# A helical minibinder for an Lsr2 dimerization domain

The binder covered a surface of an Actinomycetota Lsr2 dimerization domain-containing protein that comprised a largely hydrophobic helix face, neighboring strands rich in aromatic residues, and an acidic loop. The binder itself had 85 residues, mostly in two helices. All structures and binding effects described here were inferred by computation, and none was observed experimentally.

Target sequence: MAQQTRVITTDDLDGSEGARTYAFSWGDTSYEIDLTDAHRDELLRALEPYISSGRRTSPRRTARPASSSASA

Starting binder: MKKKLKLGELSEEELEDELERAQAFLAFIIAIKSILKEARKKSGNNKKLRKKQKEKEEKLDEAEEEIEDTIEEIEEALKEKKKKS

Here is the predicted structure of the unmutated complex.
Amino acid sequence: MAQQTRVITTDDLDGSEGARTYAFSWGDTSYEIDLTDAHRDELLRALEPYISSGRRTSPRRTARPASSSASA
Amino acid sequence: MKKKLKLGELSEEELEDELERAQAFLAFIIAIKSILKEARKKSGNNKKLRKKQKEKEEKLDEAEEEIEDTIEEIEEALKEKKKKS
């Protein structure tokens, strides 16, 4: 009996099963990330201010998510 | 030889479009890192998962640094074009 390989896509962030592969690109580079629907929804919620405002944000030297840079 | 210098050949409009894409991608990476940090808090004693999370965070840090460098290069190119125009 041959060795059987099953294909299960796991979430890249927490290892949960049932993830899907999402692809995106920047410049000439393509990226893929495997996310469960729950994490995909969280990502979209986190991006909502940038998407729904329709304006470009310029996070200059302060590309950190947790702290303010200029004031702190 | 010619890859990084192509920014100097782009028009101001093309440079502004590239800057917008780079900034959106940076925001996207920051959002992913935020979700990953929350997931790491909930990992418990799963050593295999925590190792994978650390590796993914390191890759995200590398991508973030690369895009920040690219943004700086684009901003400098825009500054040069605005001085001349």
């Amino acid at each position: 009996m041959a060795q059987q390989t099953r294909v299960i896509t796991t979430d890249d962030l927490d290892g949960s099963e049932g993830a899907r592969t999402y692809a995106f690109s920047w410049g000439d580079t393509s990226y893929e990330i495997d996310l469960t629907d729950a994490h995909r929804d969280e990502l979209l919620r986190a991006l909502e201010p940038y998407i729904s405002s329709g304006r470009r944000t310029s996070p200059r030297r302060t590309a950190r998510p947790a702290s303010s840079s200029a004031s702190a | 030889m010619k890859k990084k210098l192509k920014l100097g050949e782009l028009s101001e409009e093309e440079l502004e479009d590239e800057l917008e894409r780079a900034q959106a991608f940076l925001a996207f990476i920051i959002a992913i890192k935020s979700i990953l940090k929350e997931a790491r808090k909930k990992s418990g004693n799963n050593k295999k998962l925590r190792k994978k999370q650390k590796e993914k965070e390191e890759k995200l840090d590398e991508a973030e640094e690369e895009i920040e460098d690219t943004i700086e290069e684009i901003e400098e190119a825009l500054k040069e074009k605005k001085k001349k125009s």

Replacements always refer to the binder. Each design was made from and compared with the template, meaning the best design up to that point, initially the starting binder.

## The acidic loop and the binder's periphery

Design 1 combined I35V, L36F and Q53D. I35 had rested against target L13, H39, E42 and L43, L36 had touched target L13, and Q53 had hydrogen-bonded to that leucine's backbone. The design came out far behind in the prediction. No reliable binding arrangement emerged, perhaps because all three replacements disturbed the same patch and one put a negative charge beside the acidic loop.

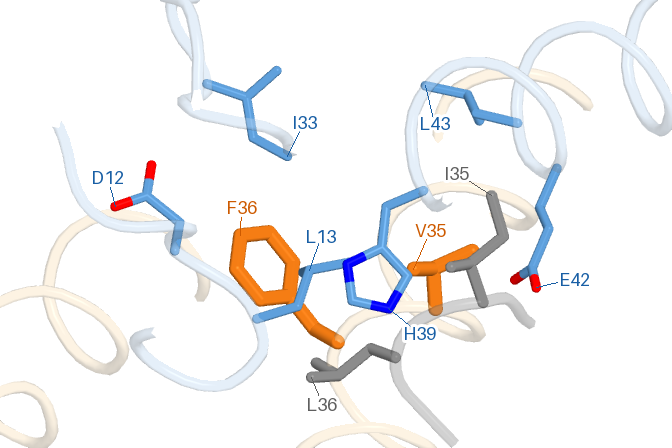
I35V and L36F near target L13, H39, E42 and L43, with old side chains in gray, new ones in orange and target residues in blue. These views use one predicted model apiece and draw its polar contacts as dashes; the text counts only contacts that most of the models share.

Design 2 carried E20P, L49N and E72K. E20 had grazed target R56, L49 had lain against target D14, and E72 had no lasting contact. Predicted binding was weaker, and the binder could not be placed with confidence. Proline may have disrupted the first helix, or asparagine may have packed poorly.

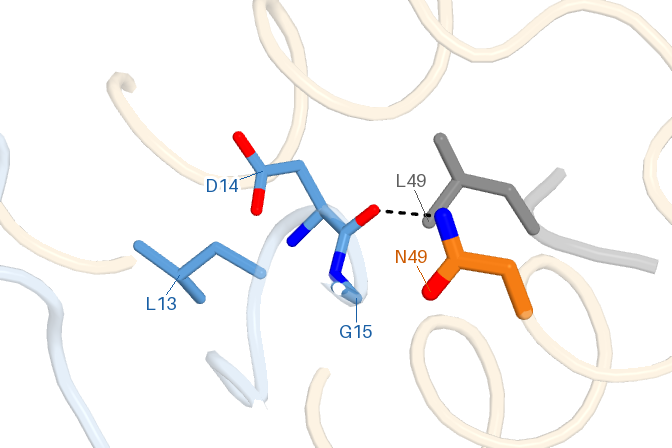
L49N beside target L13, D14 and G15.

In design 3, K6Y and E68D replaced residues without stable target contacts. The prediction was essentially unchanged, so the starting binder remained the template. The binder shifted, but neither new residue engaged the target.

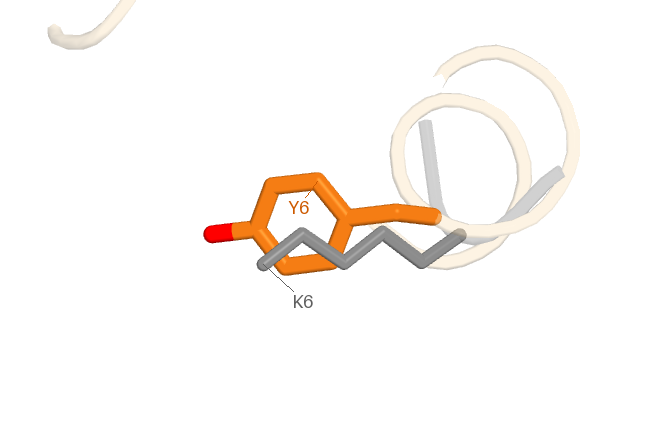
K6Y, with the old binder overlaid on the new pose and no target residue close enough to draw.

Design 4 introduced E20Q, R21T and E64A. E20 had brushed target R56 and R21 target W26, while E64 had no steady partner. It came out level with the template. Q20 skimmed target G54 and R55, and T21 settled against target W26, apparently adding little.

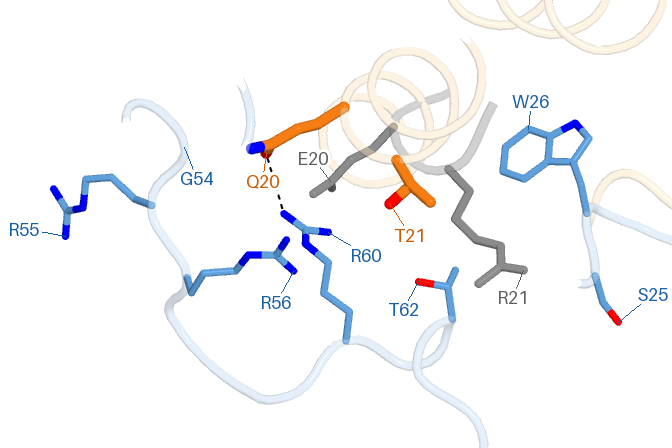
E20Q and R21T with target residues including W26, G54, R55 and R56.

## The target helix and the strand beside it

Design 5 made the replacements A24M, F28A and I35M. A24 had no steady contact, F28 had sat against target F24, L43 and L47, and I35 against target L13, H39, E42 and L43. The result was a predicted gain, and this became the template. M24 reached target Y50 and I51, A28 kept only L47, and M35 retained isoleucine's partners. The binder also shifted, gaining contacts with target W26, T29 and Y31. Flexible methionines and the removal of a rigid ring may have allowed a better fit, though their contributions could not be separated.

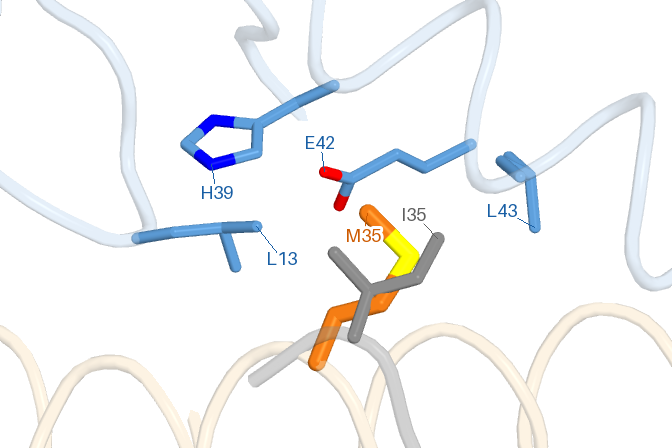
I35M among target L13, H39, E42 and L43.

Design 6 tested M24Y, Q53F and E75A. M24 had covered target Y50 and I51, Q53 had bonded to the target L13 backbone, and E75 had no regular partner. A large predicted loss followed, with no dependable model of the complex. Phenylalanine cannot supply glutamine's hydrogen bond, and either new ring might have crowded the interface.

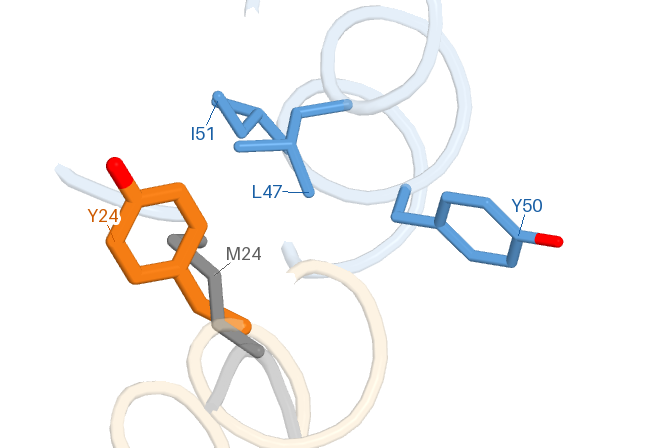
M24Y beside target L47, Y50 and I51.

In design 7, L5Q, E18Y and I67T all changed neighbors of target W26, which L5 and I67 had packed against and E18 had hydrogen-bonded. Predicted binding held steady and the template stayed. Q5 lost contact, Y18 lay against target W26 and G27, and T67 still met W26, suggesting tolerance around this tryptophan.

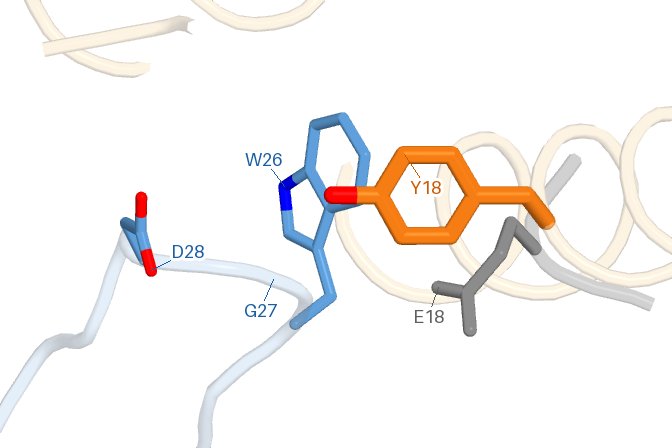
E18Y near target W26, G27 and D28.

Design 8 brought together A22G, I32L and K52R. A22 had touched target W26, and I32 target F24, I33 and L43. K52 had formed a hydrogen bond to target T10 and a salt bridge to D12. The calculation favored this design, making it the template. G22 only grazed target W26, while L32 contacted target Y31, I33, L35 and L43. R52 kept lysine's interactions, adding a bond to the target T10 backbone and a salt bridge to D34. Arginine's broad charged head plausibly suited this acidic patch, although better leucine packing and new bonds elsewhere to target T29 and Y31 could also account for the gain.

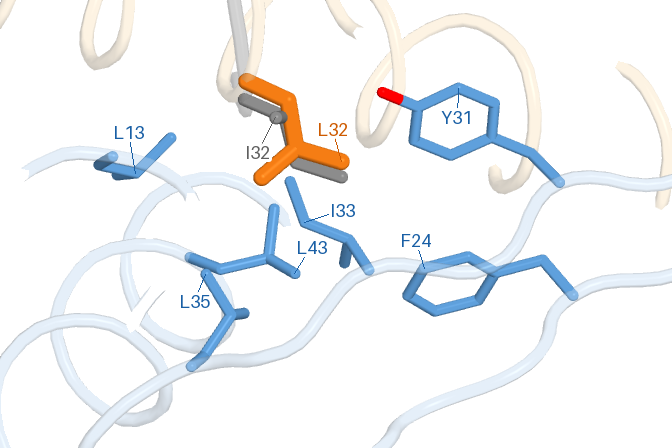
I32L among target residues including F24, Y31, I33, L35 and L43.

## The aromatic strands and the binder's outer surface

Design 9 contained E18L, A28G and K59R. The old residues had, respectively, hydrogen-bonded to target W26, touched L47 and leaned on Y31. There was no clear predicted gain or loss, and it was not kept. L18 packed against target W26 with a backbone hydrogen bond, G28 made only glancing contacts, and R59 bonded to the target S30 backbone. Added and lost interactions may have balanced.

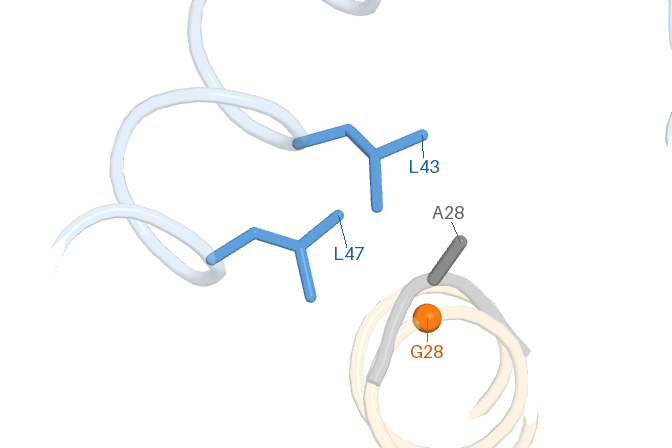
A28G opposite target L43 and L47.

Design 10 paired E13L, at a position without steady contact, with F25Q, whose ring had spanned target F24, S25, W26, T29 and S30. It tied with the template, which was retained. Q25 still met target F24 and W26 and hydrogen-bonded to Y31, possibly compensating for the missing ring.

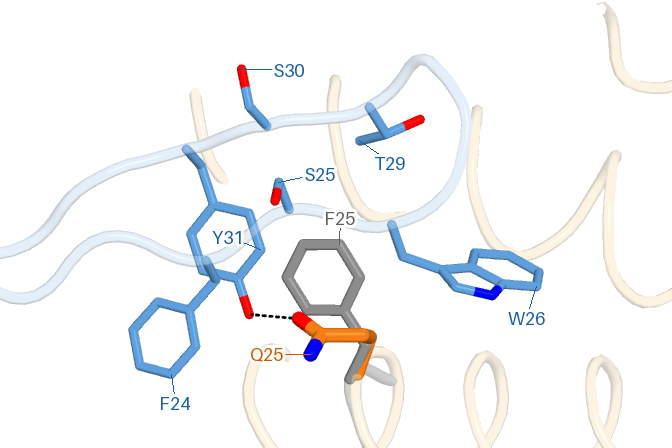
F25Q alongside target F24, S25, W26, T29, S30 and Y31.

Design 11 used M24Q, F25Y and Q53M. M24 had rested on target Y50, F25 on the strands around W26, and Q53 had bonded to the L13 backbone. Together the replacements were expected to hurt. Y25 gained hydrogen bonds, but Q24 and M53 hardly reached the target, and R52 lost packing against target T10 and D12. Loosening at both the helix and the loop probably outweighed anything tyrosine added.

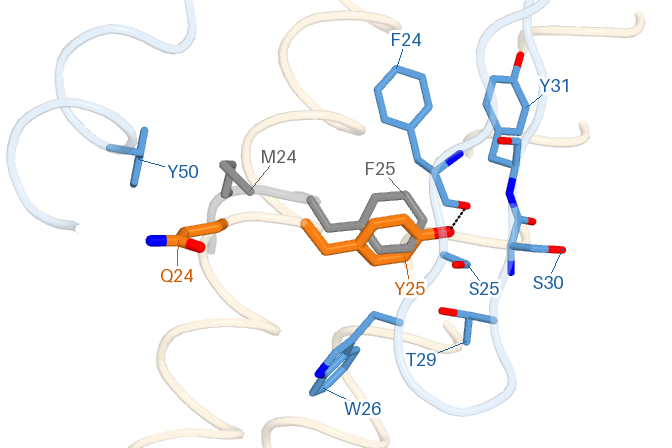
F25Y and M24Q with target residues including F24, W26, Y31 and Y50.

In design 12, M1S and E65R altered positions with no persistent target contact. The design came out ahead in the prediction and became the template. Neither new residue engaged the target. M24 regained a contact with target I51, lost in design 8, but the contacts offered no clear explanation.

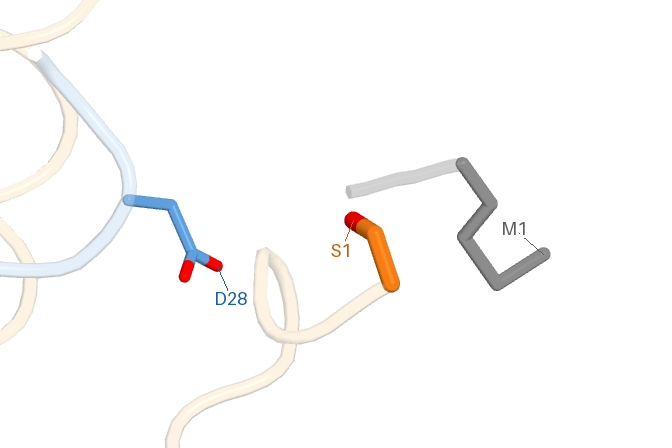
M1S near target D28, with the old binder overlaid on the new pose.

## The hydrophobic patch around target L43

Design 13 combined G22R and A28W. G22 had skimmed target W26, and A28 had touched L47. The calculation disfavored the pair. R22 only brushed target G27. W28 reached target F24, L43 and L47, but E18 lost its bonds to target W26 and M24 lost target I51. The bulky ring may have displaced neighboring contacts, although arginine could have contributed.

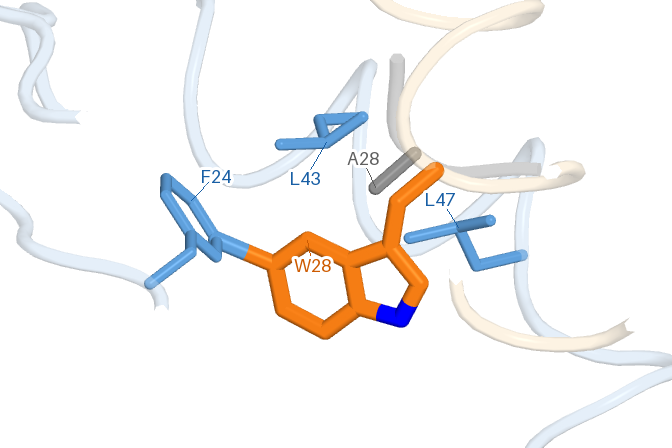
A28W against target F24, L43 and L47.

Design 14 carried K3S, A28M and K84A. K3 had grazed target D28, A28 had met L47, and K84 had no steady contact. Predicted binding was stronger, and this became the template. The end positions gained no contacts, whereas M28 packed against target F24, L43 and L47. Methionine was therefore the likeliest contributor, perhaps filling the space more adaptably than phenylalanine or tryptophan.

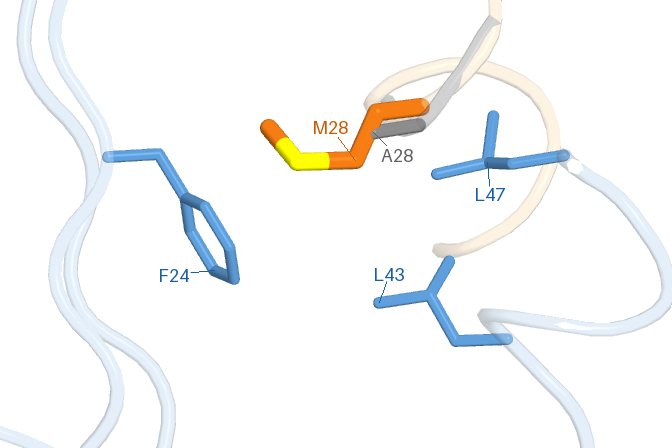
A28M against target F24, L43 and L47.

Design 15 made R21G, M28A and E38R. R21 had brushed target W26, M28 had contacted F24, L43 and L47, and E38 had no stable partner. It came out behind in the prediction. A28 again reached only target L47, and a new salt bridge from R38 to target E42 evidently did not compensate. This supported a role for M28, though G21 might also have weakened the helix.

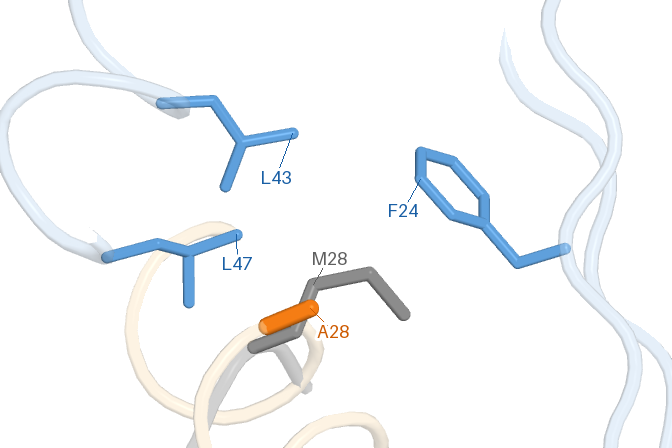
M28A opposite target F24, L43 and L47.

Design 16 introduced E20Q, L32K and A39M. E20 had grazed target R55, L32 had nestled against Y31, I33 and L43, and A39 against L13. Predicted binding was much weaker, and no trustworthy arrangement was found. Since E20Q had been tolerated in design 4, the likelier causes were a buried lysine charge or crowding by M39.

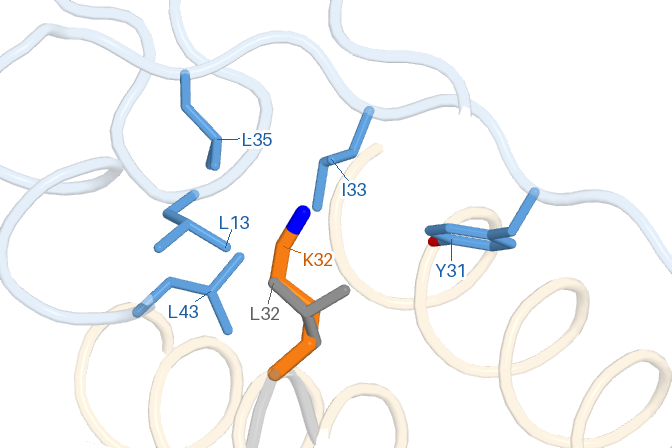
L32K overlaid on the earlier design's pose, near target Y31, I33, L35 and L43.

Design 17 comprised Q23R, E58R and T70A, of which only T70 had a steady contact, with target W26. The prediction barely moved and the template was kept. A70 still touched the tryptophan and neither arginine engaged the target, suggesting permissive positions.

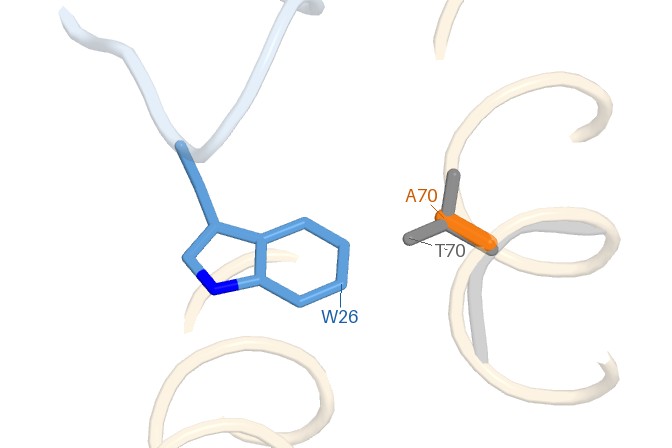
T70A beside target W26, with the old binder overlaid on the new pose.

## The whole interface

Design 14 was the best overall, building on designs 5, 8 and 12. It had a confidently modelled interface and came out far ahead of the starting binder in the prediction.

Final binder: SKSKLKLGELSEEELEDELERGQMFLAMIIALKSMLKEARKKSGNNKKLRKRQKEKEEKLDEAEREIEDTIEEIEEALKEKKKAS

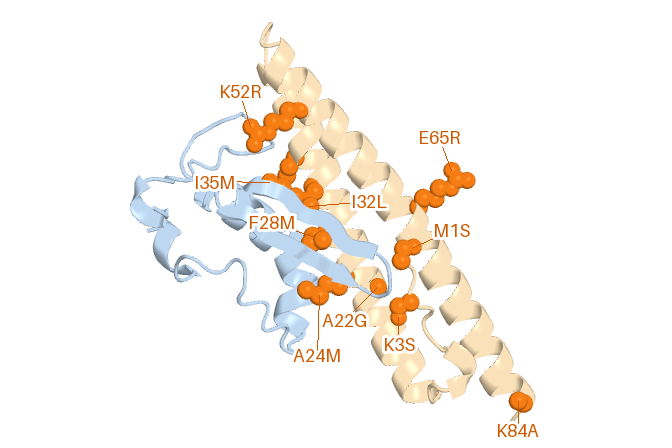
The final complex, with the target in pale blue, the binder in pale orange and side chains that differ from the start as orange spheres.

Although replacements were always tested in groups, the predictions favored a nonpolar stripe on the binder's first helix: M24 against target Y50 and I51, M28 against F24, L43 and L47, L32 against Y31, I33 and L43, and M35 against L13 and the target helix. At the acidic loop they favored positive and hydrogen-bonding side chains, with binder R52 and K56 meeting target D12 and binder Q53 bonding to the L13 backbone. Binder L36, A39 and L49 completed that region, while the positions around target W26 tolerated more variety.

The predictions argued against replacing binder Q53, putting a charge at position 32, enlarging positions 36 and 39, introducing large rigid rings at 24 or 28, or placing proline within the first helix.